The target is a UxaA family hydrolase from Gilvimarinus, or possibly one domain of it. The binder is a nanobody (VHH) of 112 residues.

Target sequence: MTSLAGPLQLLLLHPADNVLISVQNLCAGTKVEVEGLCYQMVEPIPVGYKVARFDLSVGTKIMRYGVPIGSLFHPVKAGGLVHLHNLQSDYLASHTRQSVIQQNPYRSNSGE

Starting nanobody: EVQLVESGGGLVQAGGSLRLSCVASGIGANIYAMAWYRQPPGNERDWVATIRGSKTYYADSVKGRFTVSRDNAKNTLYLQMNSLEPEDTATYYCWDLIKGIWGQGTLVTVSS

Predicted complex (target, then binder):
Amino acid sequence: MTSLAGPLQLLLLHPADNVLISVQNLCAGTKVEVEGLCYQMVEPIPVGYKVARFDLSVGTKIMRYGVPIGSLFHPVKAGGLVHLHNLQSDYLASHTRQSVIQQNPYRSNSGE
Amino acid sequence: EVQLVESGGGLVQAGGSLRLSCVASGIGANIYAMAWYRQPPGNERDWVATIRGSKTYYADSVKGRFTVSRDNAKNTLYLQMNSLEPEDTATYYCWDLIKGIWGQGTLVTVSS
């Protein structure tokens, strides 16, 4: 029998969110009910971190409190951690252009 | 910039009561989704209570003794603590679940 939620473990901040916020450290395998849906943590989740509300594919915009905060570059199952290992800021395009502009001084010496 | 400042801690005998306050200030401050945590001496920070919108949630150890509430006009979160026990001795922190911001804490000492 799935135990009814005792103390609060995950919180949905906004109906449009595709992540939940942990309010406690959660072990892998912990079962949690949020708003009538059951989740099983697929990995350890530290307090204050984001947990996938659904199975989410690469490229999905992550919504937190109704605001897009980035996009996945790895897929994640419901109950999985959403953090820097699979979530990137949509700001990266500027960084890529800067990398192309930078010249390696050491590289230009010997071949020419 | 949002800041959280807790107050109302102090020394109280077992069976007594205290009311803690957490004032949220700064541009964009709101108290829609807030939580109380406590850190007993030499231990990790434990979840105490959460308020999100009109819903409240409590750790089993404090149910029936503690009440979380807020005053939106003052941007102030409250924790009413009744029937205090020595095990309630801790530094109490408020946490803004939306902005991910912690207060500085207020010490509560319950003597037997």

The site on the target combines strand residues I21, S22, G48 and R64 with loop residues that include P7, L8, L11 to L13, V23, Q24, E35, V47 and Y65. Numbering is sequential along each chain and follows no antibody scheme. Nothing here is measured in an assay: the structures and all effects on binding are model predictions. Each mutant is made from the running best, initially the starting nanobody, and compared with it.

## Mutant 1

Q: How does the variant with Y32E in CDR1 and T50M in CDR2 bind compared with the running best?

A: It is predicted to bind more weakly, so the starting nanobody stays. Neither design can be placed on the target with confidence, which leaves no contacts to explain the difference.

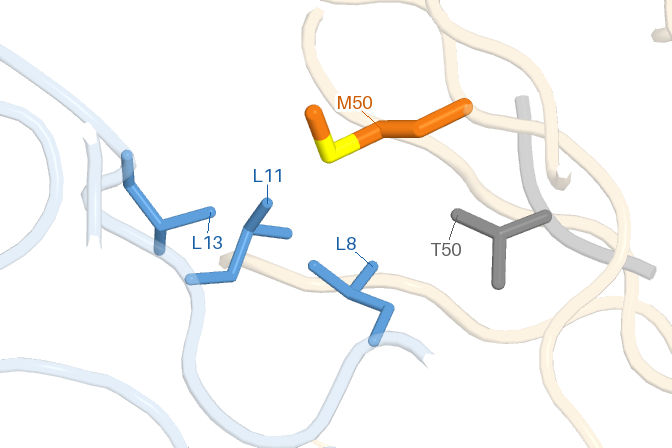
T50M is shown with target L8, L11 and L13, with the old side chain gray, the new one orange and target residues blue. Each close-up shows one of several predicted models, with close polar atoms joined by dashes; the text goes by what most predictions agree on, which may be fewer bonds.

## Mutant 2

Q: Can Y58S in CDR2 with G100E in CDR3 be regarded as beneficial for engaging the target?

A: Yes, the predicted benefit is large, and this becomes the running best. The nanobody now adopts a well-defined pose. Its acidic E100 lies against the target's basic R64 and forms a salt bridge, while its S58 makes no consistent contact. The bridge is a tempting explanation, but removing the tyrosine could matter too.

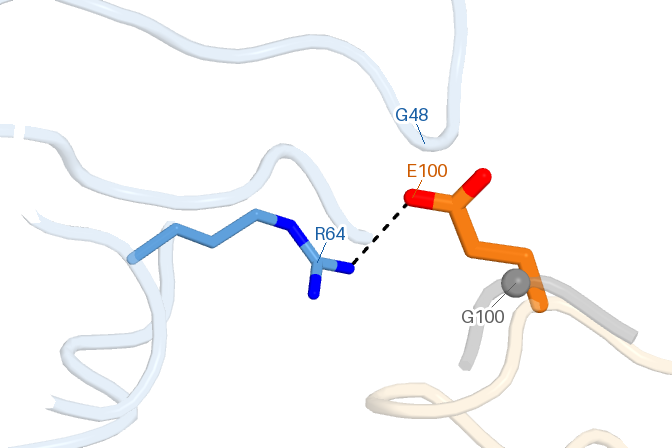
G100E is shown with target G48 and R64.

## Mutant 3

Q: In which direction do Y32H and T50S push binding?

A: Sharply downward in the prediction, so neither is kept. In the running best, Y32 rests against target Y65 and binder T50 against target L8; the mutant has no reliable pose. Both replacements offer less nonpolar surface, which may weaken those contacts.

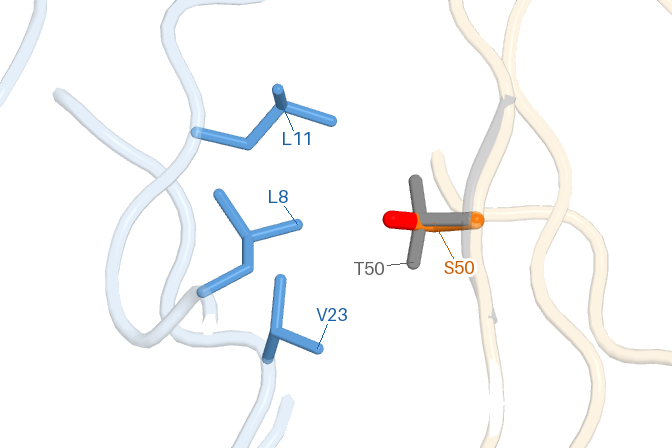
T50S is overlaid on the earlier pose, near target L8, L11 and V23.

## Mutant 4

Q: Would L97K in CDR3 make the binder better?

A: Probably not; it looks far worse in the model and is dropped. Binder L97 makes a backbone hydrogen bond with target R64, whereas the lysine variant cannot be placed confidently. Lysine has the same backbone, so the likelier trouble is its charge beside the target's nonpolar L11, I21 and V23.

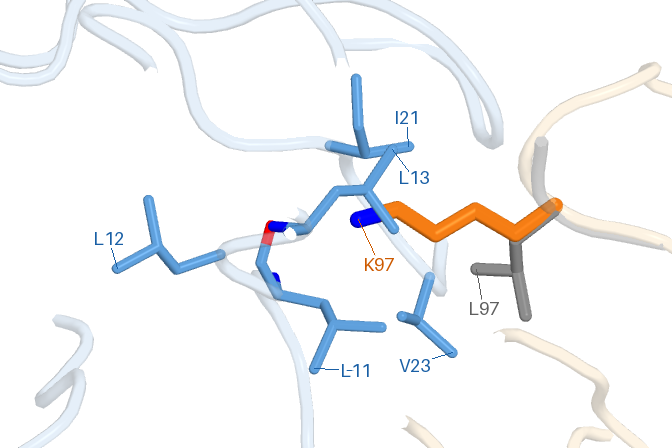
L97K is overlaid on the earlier pose, near target L11, L12, L13, I21 and V23.

## Mutant 5

Q: Does L97Q cost anything in binding to the target?

A: Yes, much predicted binding is lost, and leucine stays. The pose again becomes uncertain, and with it the hydrogen bond to target R64. Glutamine is neutral, so this position seems to disfavor strongly polar side chains even without a charge.

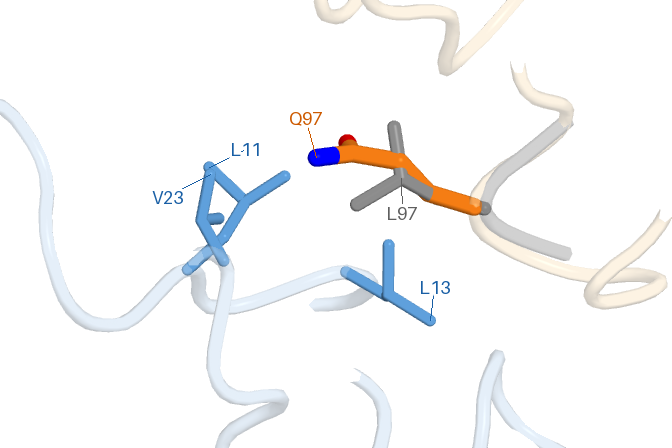
L97Q is overlaid on the earlier pose, near target L11, L13 and V23.

## Mutant 6

Q: Does Y57A in CDR2 reduce binding to the target?

A: Yes, it greatly reduces predicted binding and is discarded. Binder Y57 lies against target L8, and with alanine no dependable pose emerges. A methyl group probably cannot replace the ring as cover for that leucine.

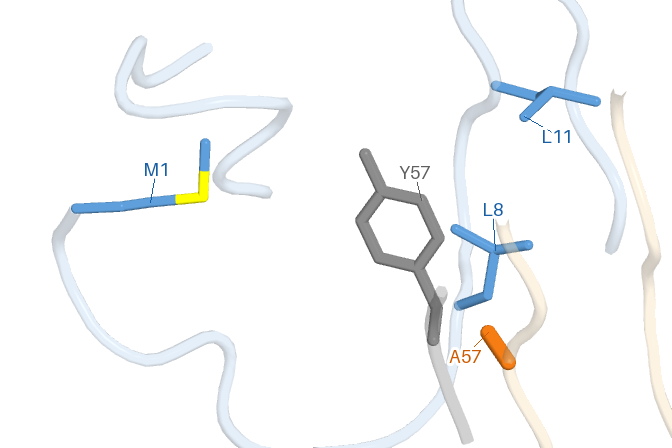
Y57A is shown with target M1, L8 and L11.

## Mutant 7

Q: How does the CDR1 variant A33Y bind compared with the running best?

A: It is predicted to bind far more weakly, so alanine remains. Binder A33 only grazes target L13, and the tyrosine variant has no settled placement. There may be too little room here for an aromatic ring.

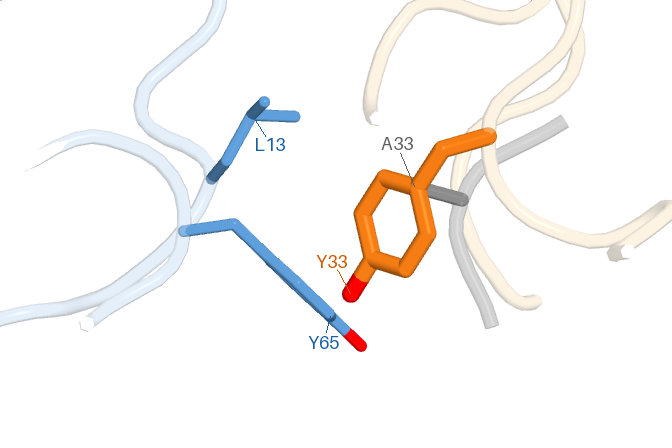
A33Y is shown with target L13 and Y65.

## Mutant 8

Q: Can L97Y be regarded as beneficial for engaging the target?

A: Yes, it is predicted to be beneficial and becomes the running best. Binder Y97 keeps the backbone hydrogen bond with target R64 and adds packing against target L11, I21 and V23. Its broad ring apparently covers this hydrophobic patch better than leucine does, offering a nonpolar face that lysine and glutamine lack.

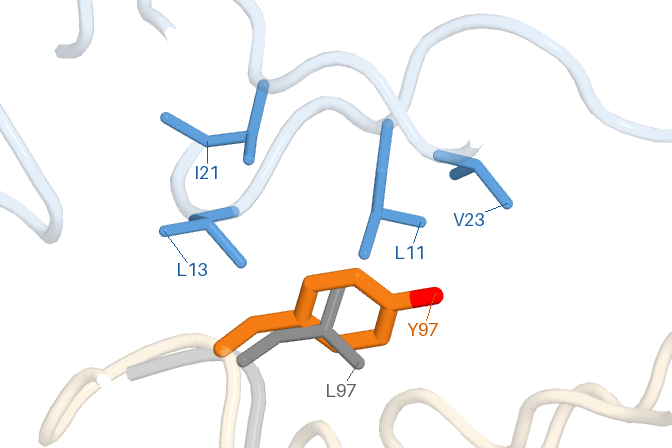
L97Y is shown with target L11, L13, I21 and V23.

## Mutant 9

Q: In which direction do I31L in CDR1 and R52K in CDR2 push binding?

A: Upward, by the model's estimate, and both are carried forward. Binder residue 31 has no lasting target contact before or after. Binder K52 rests on target L11 as arginine does, but adds a hydrogen bond to the backbone of target L12 and a salt bridge with target E35. Lysine's compact charged tip may fit those partners better, although I31L could contribute indirectly.

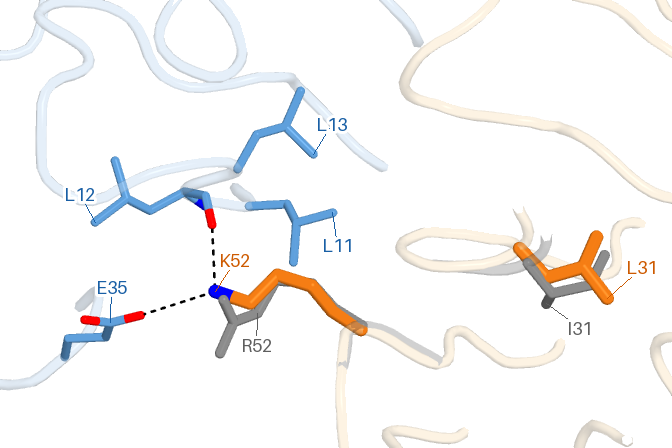
R52K and I31L are shown with target L11, L12, L13 and E35, with the old binder laid onto the new pose.

## Mutant 10

Q: Would E100I make the binder better?

A: Probably not; predicted binding looks about unchanged, and the running best stands. Isoleucine still lies against target R64 but cannot form glutamate's salt bridge. The pose shifts, and binder K52 loses its bridge to target E35 as well. This suggests that neither charge pair is indispensable.

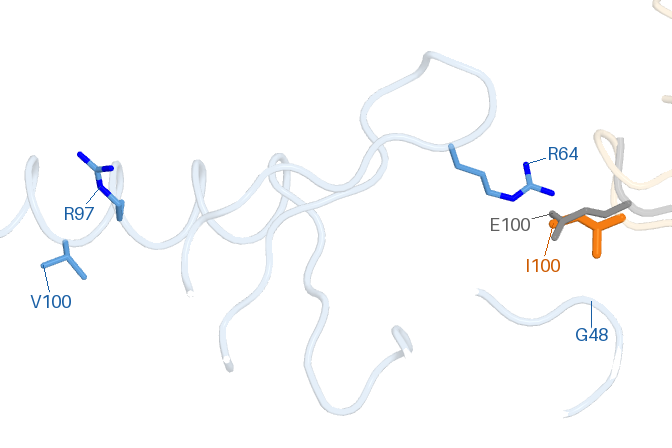
E100I is shown with target G48, R64, R97 and V100.

## Mutant 11

Q: Do S58E and E100G cost anything in binding to the target?

A: No, the pair gains predicted binding and gives the new running best. Binder residue 58 trades a faint contact with target P7 for one with target G6. The restored glycine gives up the salt bridge and merely brushes target R64 and N109 to G111. As the pose shifts, binder W95 settles on target G48 and binder Y97 reaches target L13. Closer aromatic packing may outweigh the lost bridge, though neither substitution can be credited alone.

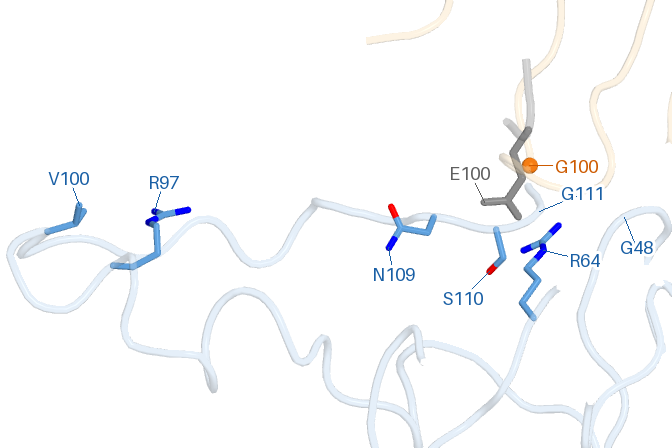
E100G is shown with target G48, R64, R97, V100 and N109 to G111.

## Mutant 12

Q: Do A33V and Y97I reduce binding to the target?

A: Yes, predicted binding falls steeply, and both are rejected. Binder V33 sits more fully against target L13, and binder W95 gains contact with target V47. However, binder I97 keeps only the backbone hydrogen bond with target R64, giving up target L11, L13, I21 and V23. The bridge from binder K52 to target E35 also goes. Losing the ring plausibly outweighs the new contacts.

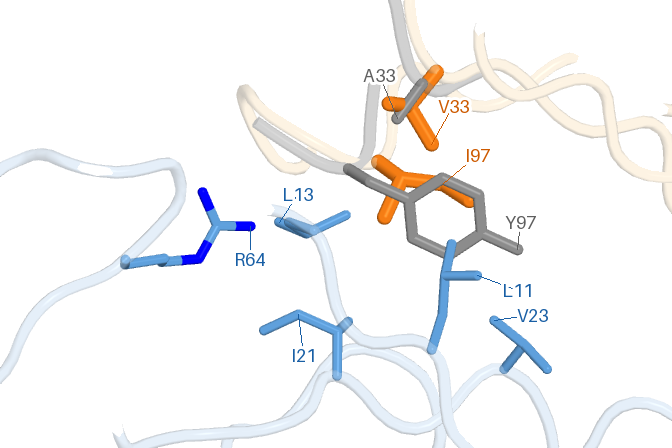
Y97I and A33V are shown with target L11, L13, I21, V23 and R64.

## Mutant 13

Q: How does the G100Q variant bind compared with the running best?

A: It is predicted to bind more weakly, so glycine stays. Glutamine makes fuller contact with target R64, but the pose moves, parting binder W47 from target P7 and binder W95 from target G48. The local gain seems to come at the expense of packing elsewhere.

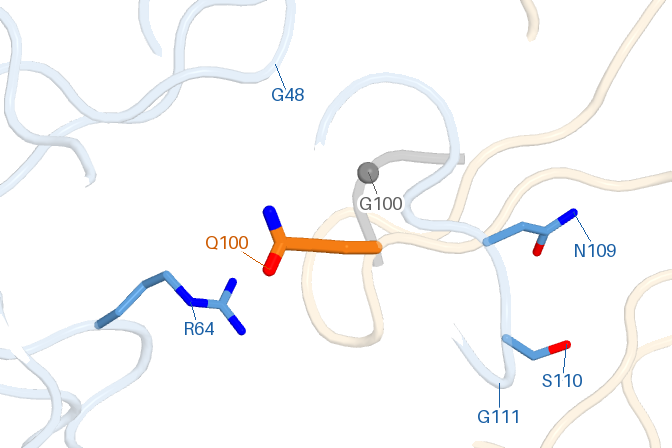
G100Q is shown with target G48, R64 and N109 to G111.

## Mutant 14

Q: Can I98D in CDR3 be regarded as beneficial for engaging the target?

A: No, it is predicted to be highly detrimental and is not kept. The pose shifts, yet aspartate retains both the backbone hydrogen bond with target R64 and the contact with target Y65. The contacts therefore do not explain the drop. One possibility is the cost of stripping water from a carboxylate beside an aromatic ring.

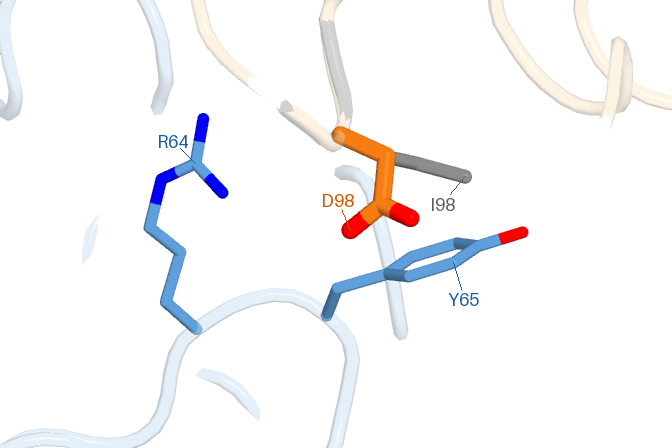
I98D is shown with target R64 and Y65, with the old binder laid onto the new pose.

## Mutant 15

Q: In which direction do T50G and G100T push binding?

A: Far downward in the model, leaving the running best unchanged. Without a side chain, binder residue 50 loses target L8, while binder T100 only skims target R64. Binder W95 also loses target G48, and binder Y97 loses target L13 and I21. Either substitution, or both, could be loosening this hydrophobic packing.

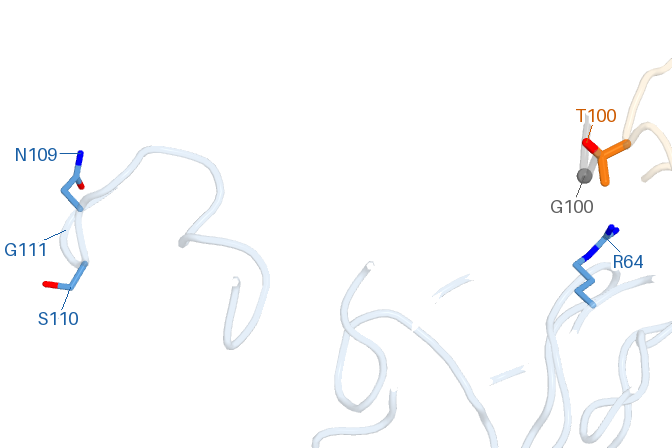
G100T is shown with target R64 and N109 to G111.

## Mutant 16

Q: Would T50L with Y57E make the binder better?

A: Probably not; the prediction looks far worse, and the pair is dropped. Both positions still touch target L8, but the pose moves and binder W47 loses target P7. Leucine may crowd the space that threonine fills, and charged glutamate is probably a poorer partner than tyrosine for the target's leucine.

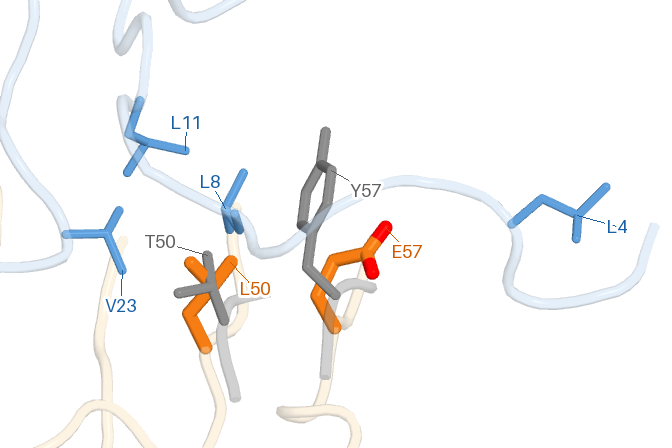
T50L and Y57E are shown with target L4, L8, L11 and V23.

## Mutant 17

Q: Do S54L in CDR2 and Y97I cost anything in binding to the target?

A: Yes, the predicted loss is large, and neither is kept. Binder residue 54 makes no stable contact in either form. Binder I97 holds target L11, I21 and the hydrogen bond with R64, but loses target L13 and V23. Although binder I98 picks up target L13, binder Y37 loses target V47, binder W47 loses target V23, and binder K52 loses its bridge to target E35. Both mutants carrying Y97I fare badly, which implicates that substitution without isolating it.

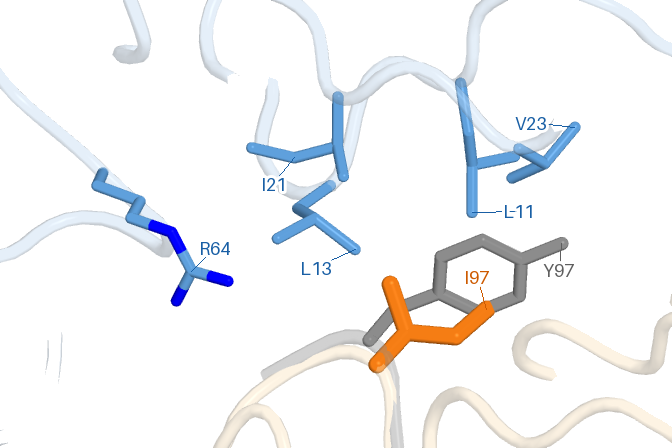
Y97I is shown with target L11, L13, I21, V23 and R64.

## The overall best

Mutant 11 is the best design, with a confidently modelled interface and far better predicted binding than the start. It carries I31L, R52K, Y58E and L97Y, with position 100 back at its original glycine.

Final nanobody: EVQLVESGGGLVQAGGSLRLSCVASGIGANLYAMAWYRQPPGNERDWVATIKGSKTYEADSVKGRFTVSRDNAKNTLYLQMNSLEPEDTATYYCWDYIKGIWGQGTLVTVSS

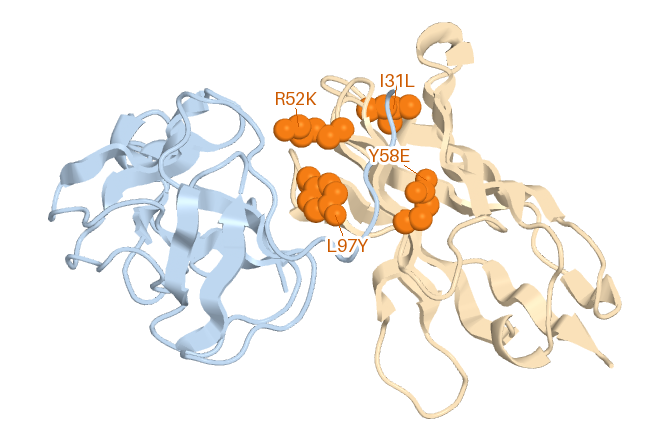
The final complex shows the target in pale blue and the binder in pale orange, with side chains that differ from the start as orange spheres.

## What this target wants

The predictions favor a binder that covers the target's hydrophobic surface. In CDR3, tyrosine is the best residue tried at 97, spanning target L11, L13, I21 and V23. Binder position 98 prefers nonpolar isoleucine to aspartate beside target Y65, which binder Y32 also touches. Binder residues 97 and 98 both make backbone hydrogen bonds with target R64, and binder W95 lies on target G48.

In CDR2, the favored arrangement has a modestly sized T50 and an aromatic Y57 against target L8, with binder K52 reaching the target's L12 backbone and E35. Two framework aromatics also take part, though neither is varied: binder Y37 meets target V23 and V47, and binder W47 covers target P7, L8, V23 and Q24.

On the binder, the predictions argue against lysine or glutamine at 97, aspartate at 98, a bulky ring at 33 and removal of the ring at 57. In the final setting they favor glycine at 100, where extra contact with target R64 does not appear worth disturbing the aromatic packing elsewhere.